The target was a bacterial protein, ABC-three component system middle component 2, possibly a single domain of it, and the binder was an antibody Fv. Because the structures and binding effects described here were all predicted by a model, experiments might show something different.

Target sequence: MNNNGLFNSLFEMELRTLLLLSVDVKNPYAIERIVALDFISCYAADFSLPHGNLHGENNYKYGEISNRRLLVQQAVKALVLKGLVNVVIGRGYLFSISEQGKMFIKKLENTYAKDYKTIAKAAVKKYRKDSDEEVLALIQYFSLKSLKG

Starting Fv: VH: DVQLQESGPSLVKPSQTLSLTCSVTGDSITNKLWSWIRKFPGNRLEYMGYVAVGDYILYNPSLKSRISITRDTSKNQYYLDLNSVTTEDTATYYCANSRVAYWGQGTLVTVSA VL: DIVLTQSPATLSVTPGNSVSLSCRASQSILDFLHWYQQKSHESPRLLIKFETELESGIPSRFSGSGSGTDFTLSINSVETEDFGMYFCQQVITSLVTFGGGTKLEIK

Residues were numbered sequentially along each chain, without an antibody numbering scheme. The site comprised a target helix carrying K77, V80, L81 and K82, strands carrying V87, Y93 and F95, and another helix carrying E99, Q100, M103, F104 and K107. In the starting model, the light chain covered the strands and the K77 end of the first helix, while the heavy chain met the K82 end and the second helix. Each mutant was compared with the parent sequence, meaning the best design up to that point.

Heavy-chain G54L + light-chain F32L was predicted to be strongly deleterious. G54, in CDR-H2, had only grazed target M103, whereas F32, in CDR-L1, had packed against target K77, V80 and F95. The mutant gave no reliable pose. Leucine may have been too small to replace the ring or too bulky to replace glycine, but the effects could not be separated.

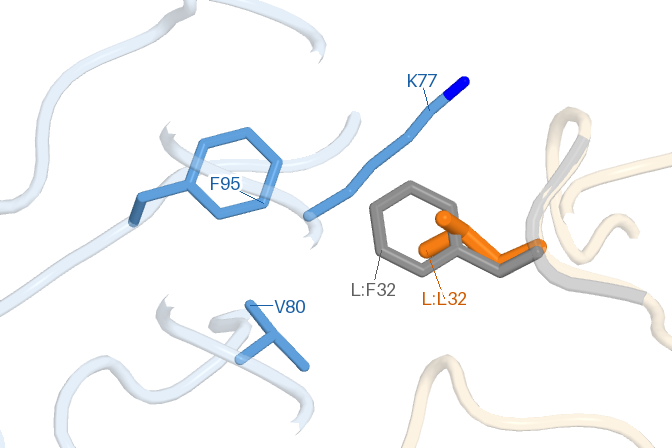
Light-chain F32L overlaid on the parent pose near target K77, V80 and F95, with the old side chain gray, the new one orange and target residues blue. These views use one predicted model apiece and draw its polar contacts as dashes; the discussion ignores those that don't recur across predictions.

For light-chain S28V + F32E, the prediction was also strongly deleterious. In CDR-L1, the S28 backbone had hydrogen-bonded to target Y93, and the model could not place the mutant with confidence. Glutamate might have paired with target K77, but a charge was probably a poor match for the nonpolar V80 and F95 beside it.

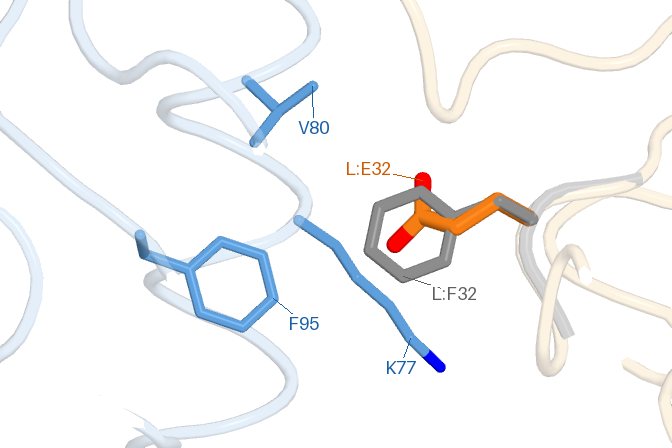
Light-chain F32E overlaid on the parent pose, with target K77, V80 and F95.

Heavy-chain L33W + light-chain S28I was predicted to be highly deleterious. L33, in CDR-H1, had rested against target K82, whose long hydrocarbon stem can pack with leucine. No dependable complex emerged. Tryptophan may have crowded this spot, although the branched isoleucine could also have disturbed the backbone bond to target Y93.

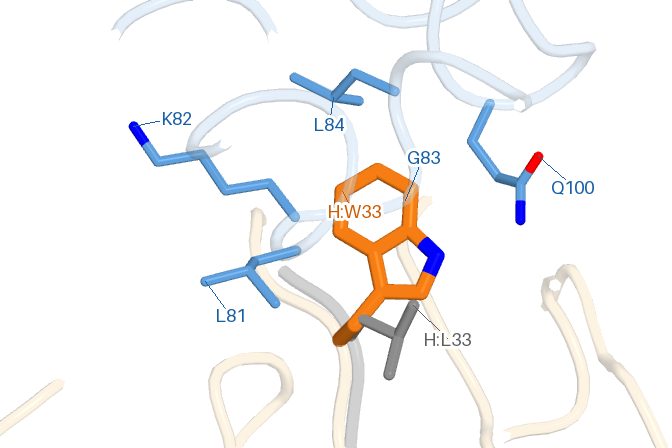
Heavy-chain L33W overlaid on the parent pose, with target L81, K82, G83, L84 and Q100.

A strongly deleterious effect was predicted for light-chain F50L + V91N. F50, in CDR-L2, had packed on target K77 and L81, and V91, in CDR-L3, on L81. The mutant's pose was uncertain. Shrinking one neighbor of L81 and making another polar plausibly spoiled its hydrophobic surroundings.

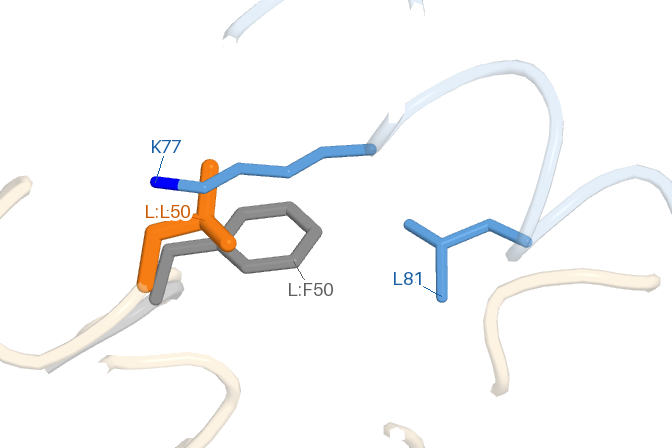
Light-chain F50L overlaid on the parent pose, with target K77 and L81.

Heavy-chain T30S + light-chain S28R was predicted to be beneficial and became the parent sequence. Heavy-chain position 30, in CDR-H1, only brushed target K107 before and after. R28 gave up the backbone hydrogen bond to target Y93 and kept just a faint contact, while heavy-chain R99, in CDR-H3, gained packing on target L81. That packing may have helped, but the contacts at the mutated positions did not explain the gain.

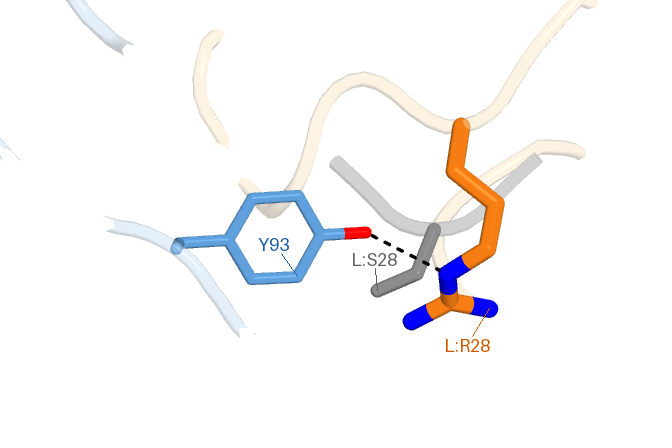
Light-chain S28R beside target Y93.

Light-chain D31G + I92V was predicted to be severely deleterious. D31, in CDR-L1, had formed a salt bridge with target K77, and I92, in CDR-L3, had packed on target V87. Glycine removed the charge and valine shortened the hydrophobic side chain. Either loss could have contributed, and no trustworthy pose was available to distinguish them.

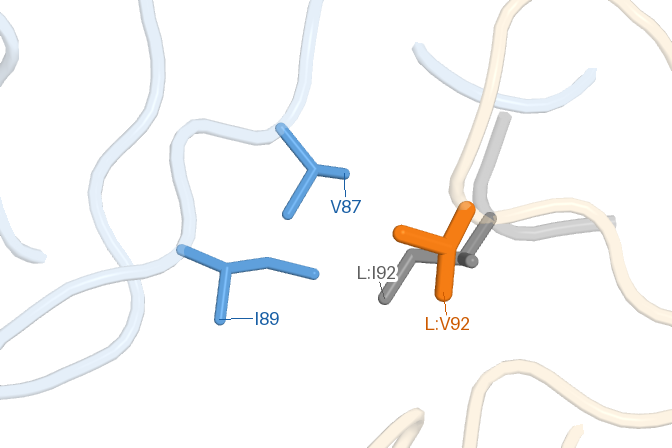
Light-chain I92V with target V87 and I89.

The heavy-chain N31Y + light-chain R28W mutant came out as strongly deleterious in the prediction. N31, in CDR-H1, had both packed on target F104 and hydrogen-bonded to K107, while R28 had scarcely reached Y93. Aromatic target residues lay near both new rings, yet the Fv found no convincing placement. A compact amide may have suited the F104 and K107 pair better than tyrosine did.

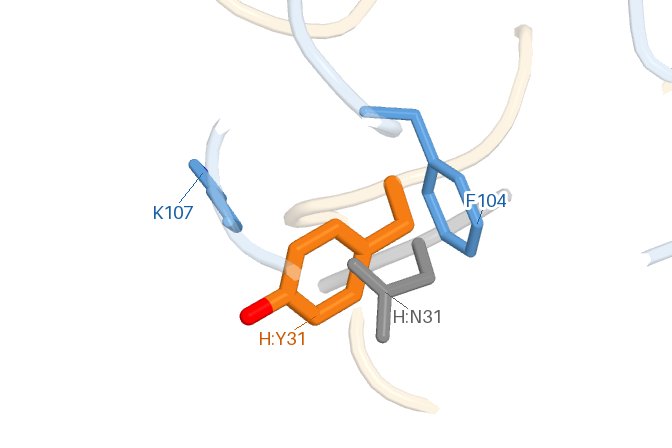
Heavy-chain N31Y with target F104 and K107.

Heavy-chain L33Y + light-chain L30D was predicted to be very deleterious, and its binding mode was unresolved. The heavy-chain leucine had packed on target K82, and the light-chain leucine, in CDR-L1, on Y93. Tyrosine, like tryptophan earlier, may have been too large beside K82. Placing a carboxylate against the Y93 ring was another possible cost.

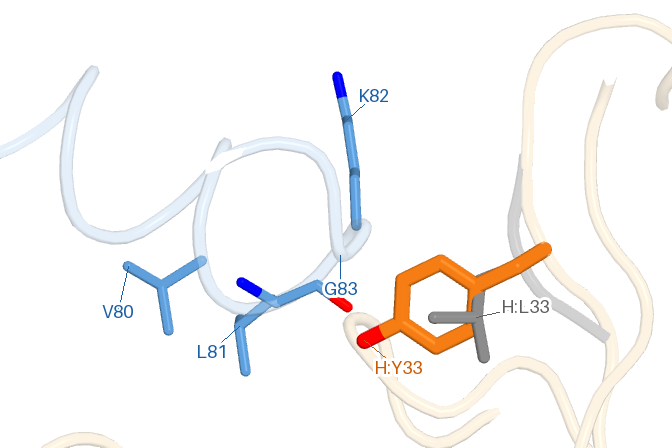
Heavy-chain L33Y overlaid on the parent pose, with target V80, L81, K82 and G83.

Light-chain R28M + E53Q was predicted to be neutral, so the parent sequence was retained. M28 packed on target Y93 and recovered the backbone hydrogen bond to it. In CDR-L2, however, E53 had formed a salt bridge with target K77, which the uncharged glutamine hardly touched. Heavy-chain R99 also lost its packing on target L81. The gains and losses may have canceled.

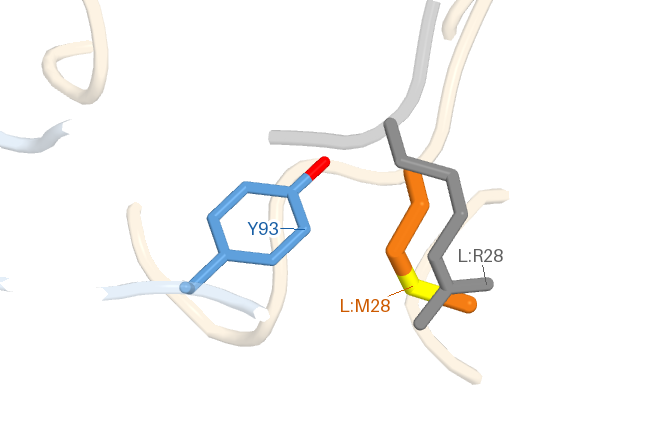
Light-chain R28M beside target Y93.

With heavy-chain Y56M + R99S, the predicted effect was strongly deleterious. Y56, in CDR-H2, had lain across target E99, Q100 and M103, and R99 had packed on L81 and hydrogen-bonded to the V80 backbone. No reliable pose remained. Methionine lacked the broad ring and serine the reach of arginine, so the hold on either helix could have suffered.

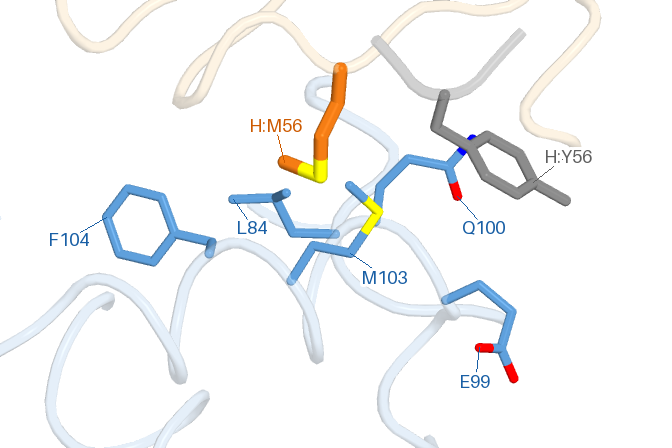
Heavy-chain Y56M with target L84, E99, Q100, M103 and F104.

Heavy-chain A101L + light-chain S94D was predicted to be beneficial, and both mutations were carried forward. A101, in CDR-H3, had made no consistent target contact, but the longer leucine packed on target L81. S94, in CDR-L3, had grazed target N86, whereas D94 had no steady partner. Light-chain F32 also regained packing on target F95. Added hydrophobic cover on L81 was the likeliest explanation, though A101L was not tested alone.

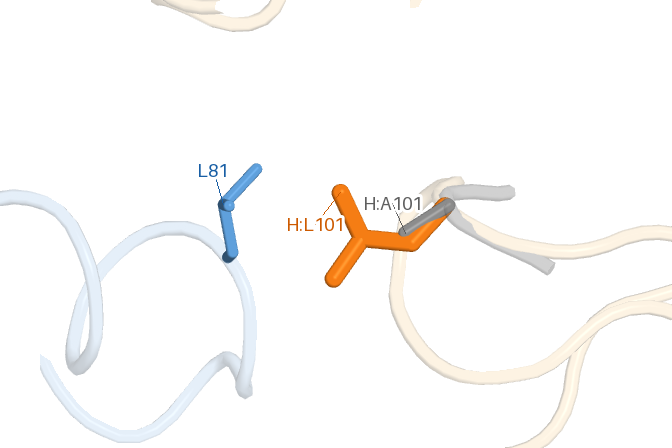
Heavy-chain A101L beside target L81.

For light-chain L30G + V91F, the model predicted a beneficial effect, and this mutant became the parent sequence. G30 exchanged leucine's packing on target Y93 for a backbone hydrogen bond to it. F91 kept valine's contact with target L81 and extended to V80. Elsewhere, heavy-chain S98, in CDR-H3, gained a hydrogen bond to the L81 backbone, and light-chain F32 packed on K77 again. Glycine may have let its loop settle closer while the ring filled space against the helix, but the credit belonged to the pair.

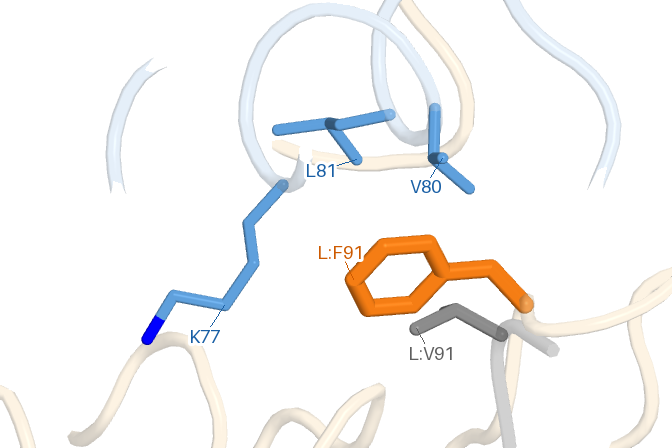
Light-chain V91F with target K77, V80 and L81.

Heavy-chain N31F + light-chain F32L was predicted to be strongly deleterious. F31 still packed on target F104 but could not hydrogen-bond to K107. Light-chain F32 had spanned target K77, V80, V87 and F95, of which leucine kept only V87. The pose shifted, and hydrogen bonds were lost from heavy-chain S98 to target L81, heavy-chain R99 to V80, and light-chain G30 to Y93. Together with the earlier position 32 mutants, this suggested that the ring helped seat the Fv, although each had carried a second mutation.

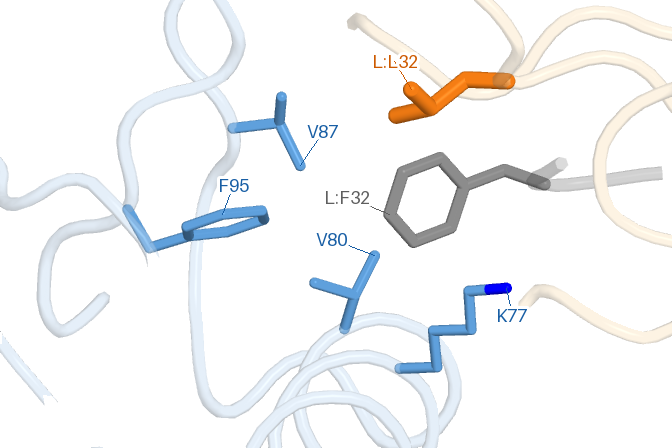
Light-chain F32L with target K77, V80, V87 and F95.

The prediction for heavy-chain V53I + R99Y was highly deleterious. V53, in CDR-H2, had packed on target Q100 and M103, while R99 had hydrogen-bonded to the backbones of V80 and L81. The mutant could not be placed reliably. Isoleucine added only a methylene group, so the more likely cause was the rigid tyrosine, which could not mimic arginine's long, flexible hydrogen-bond donor.

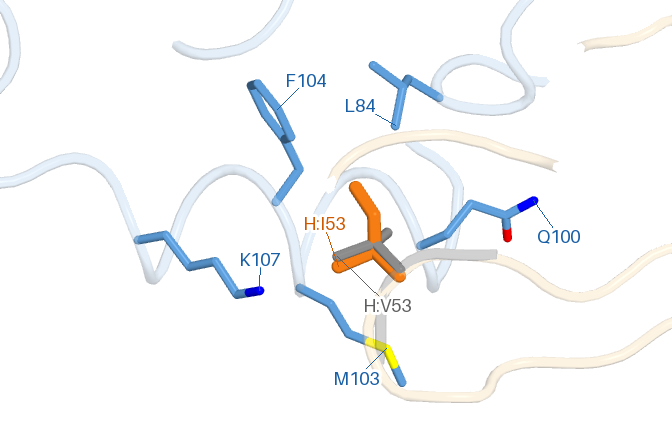
Heavy-chain V53I overlaid on the parent pose, with target L84, Q100, M103, F104 and K107.

Heavy-chain S98V + light-chain R28M was predicted to be severely deleterious. Valine, lacking a hydroxyl, lost the hydrogen bond to the target L81 backbone and only skimmed L81, K82 and G83. In this parent, R28 had packed on target Y93 and hydrogen-bonded to the G90 and R91 backbones, whereas methionine just grazed I89 and Y93. Heavy-chain L33, A52 and V53 gained contacts with target Q100, but heavy-chain Y50 lost its hydrogen bond to Q100, heavy-chain Y56 left E99, and light-chain F32 left K77. R28M had been part of a neutral mutant before arginine made these loop bonds, so its cost may have depended on the surrounding sequence, or S98V may have dominated.

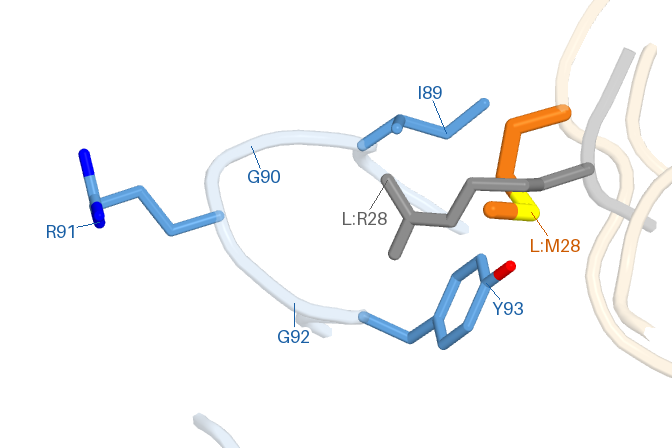
Light-chain R28M with target I89, G90, R91, G92 and Y93.

A strongly deleterious outcome was predicted for heavy-chain N31I + light-chain I92D, which gave no credible pose. Isoleucine could not reproduce the N31 hydrogen bond to target K107. Light-chain I92 had packed on target V87, I89 and Y93, a largely nonpolar patch where burying aspartate would probably have been costly.

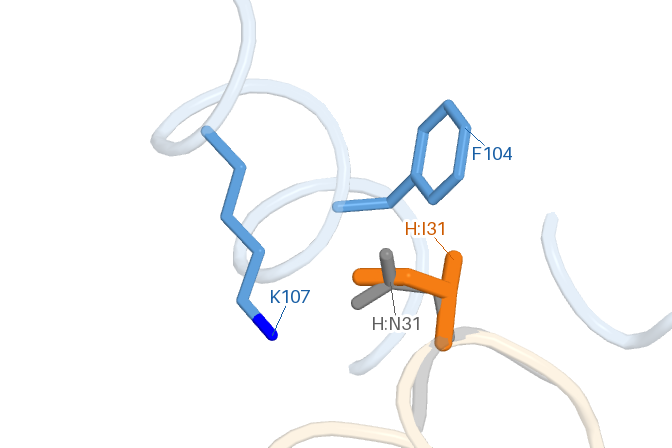
Heavy-chain N31I overlaid on the parent pose, with target F104 and K107.

Heavy-chain S98G + light-chain V96L was predicted to be very deleterious. Glycine lost the hydrogen bond to the target L81 backbone and made only a marginal contact there. Light-chain position 96, in CDR-L3, had no steady target contact with either side chain. Heavy-chain A52 gained packing on target Q100, and heavy-chain R99 on L81 and G83, but target K77 lost its salt bridge with light-chain D31 and its packing with light-chain F32. As with S98V, losing the hydroxyl may have let the interface slip, though an indirect effect of V96L remained possible.

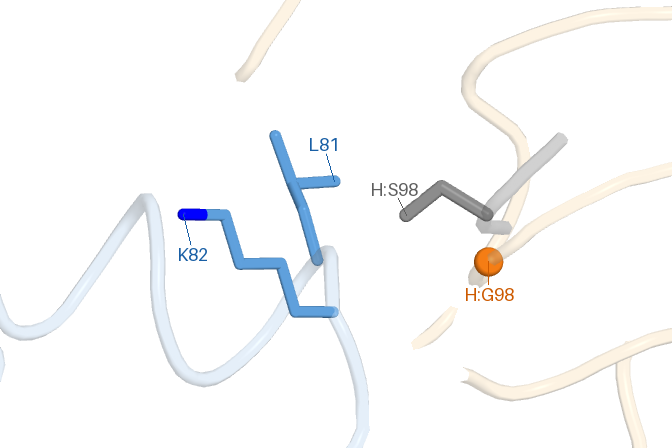
Heavy-chain S98G with target L81 and K82.

The best design overall combined heavy-chain T30S + A101L with light-chain S28R + L30G + V91F + S94D. It was predicted to be a large improvement on the start, although confidence in its modelled interface was only moderate.

Final Fv: VH: DVQLQESGPSLVKPSQTLSLTCSVTGDSISNKLWSWIRKFPGNRLEYMGYVAVGDYILYNPSLKSRISITRDTSKNQYYLDLNSVTTEDTATYYCANSRVLYWGQGTLVTVSA VL: DIVLTQSPATLSVTPGNSVSLSCRASQRIGDFLHWYQQKSHESPRLLIKFETELESGIPSRFSGSGSGTDFTLSINSVETEDFGMYFCQQFITDLVTFGGGTKLEIK

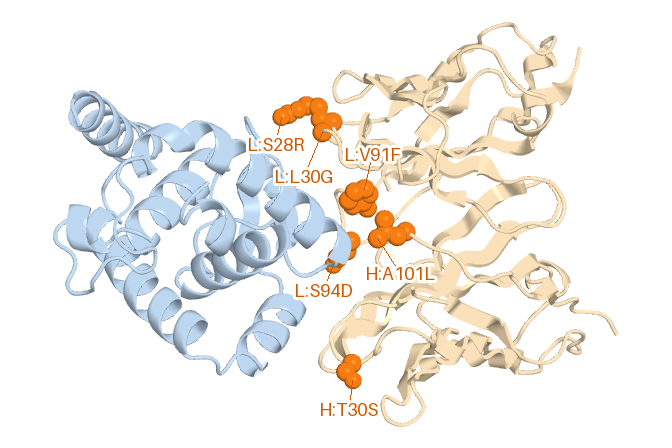
The whole final complex, with the target pale blue, the binder pale orange and side chains that differ from the start as orange spheres.

Since mutations were always made in pairs, preferences at single positions remained inferences. The predictions favored hydrophobic cover around target V80 and L81, supplied by light-chain F32, F50 and F91 and heavy-chain L101, with light-chain H34 also packing on L81. They favored hydrogen bonds to the backbone of that helix from heavy-chain S98 and R99, and acidic partners for target K77 at light-chain D31 and E53, although a mutant lacking the E53 charge was neutral. On the target's strands and loop, the preferred arrangement was a nonpolar light-chain I92 against V87, I89 and Y93, a small light-chain G30 bonding to Y93, and a long light-chain R28 reaching the G90 and R91 backbones. The other target helix was matched by a compact, polar heavy-chain N31 at F104 and K107, and by heavy-chain Y50, V53 and Y56 around Q100 and M103.

The predictions disfavored mutants that replaced the rings at light-chain 32 and 50 or heavy-chain 56, put large aromatics at heavy-chain 33, or removed the native hydrogen-bonding side chains at heavy-chain 31, 98 and 99. Mutants that removed light-chain D31 or put acids at light-chain 30, 32 or 92 also fared poorly. Overall, they favored adding nonpolar bulk around target L81 while preserving the polar contacts that surrounded it.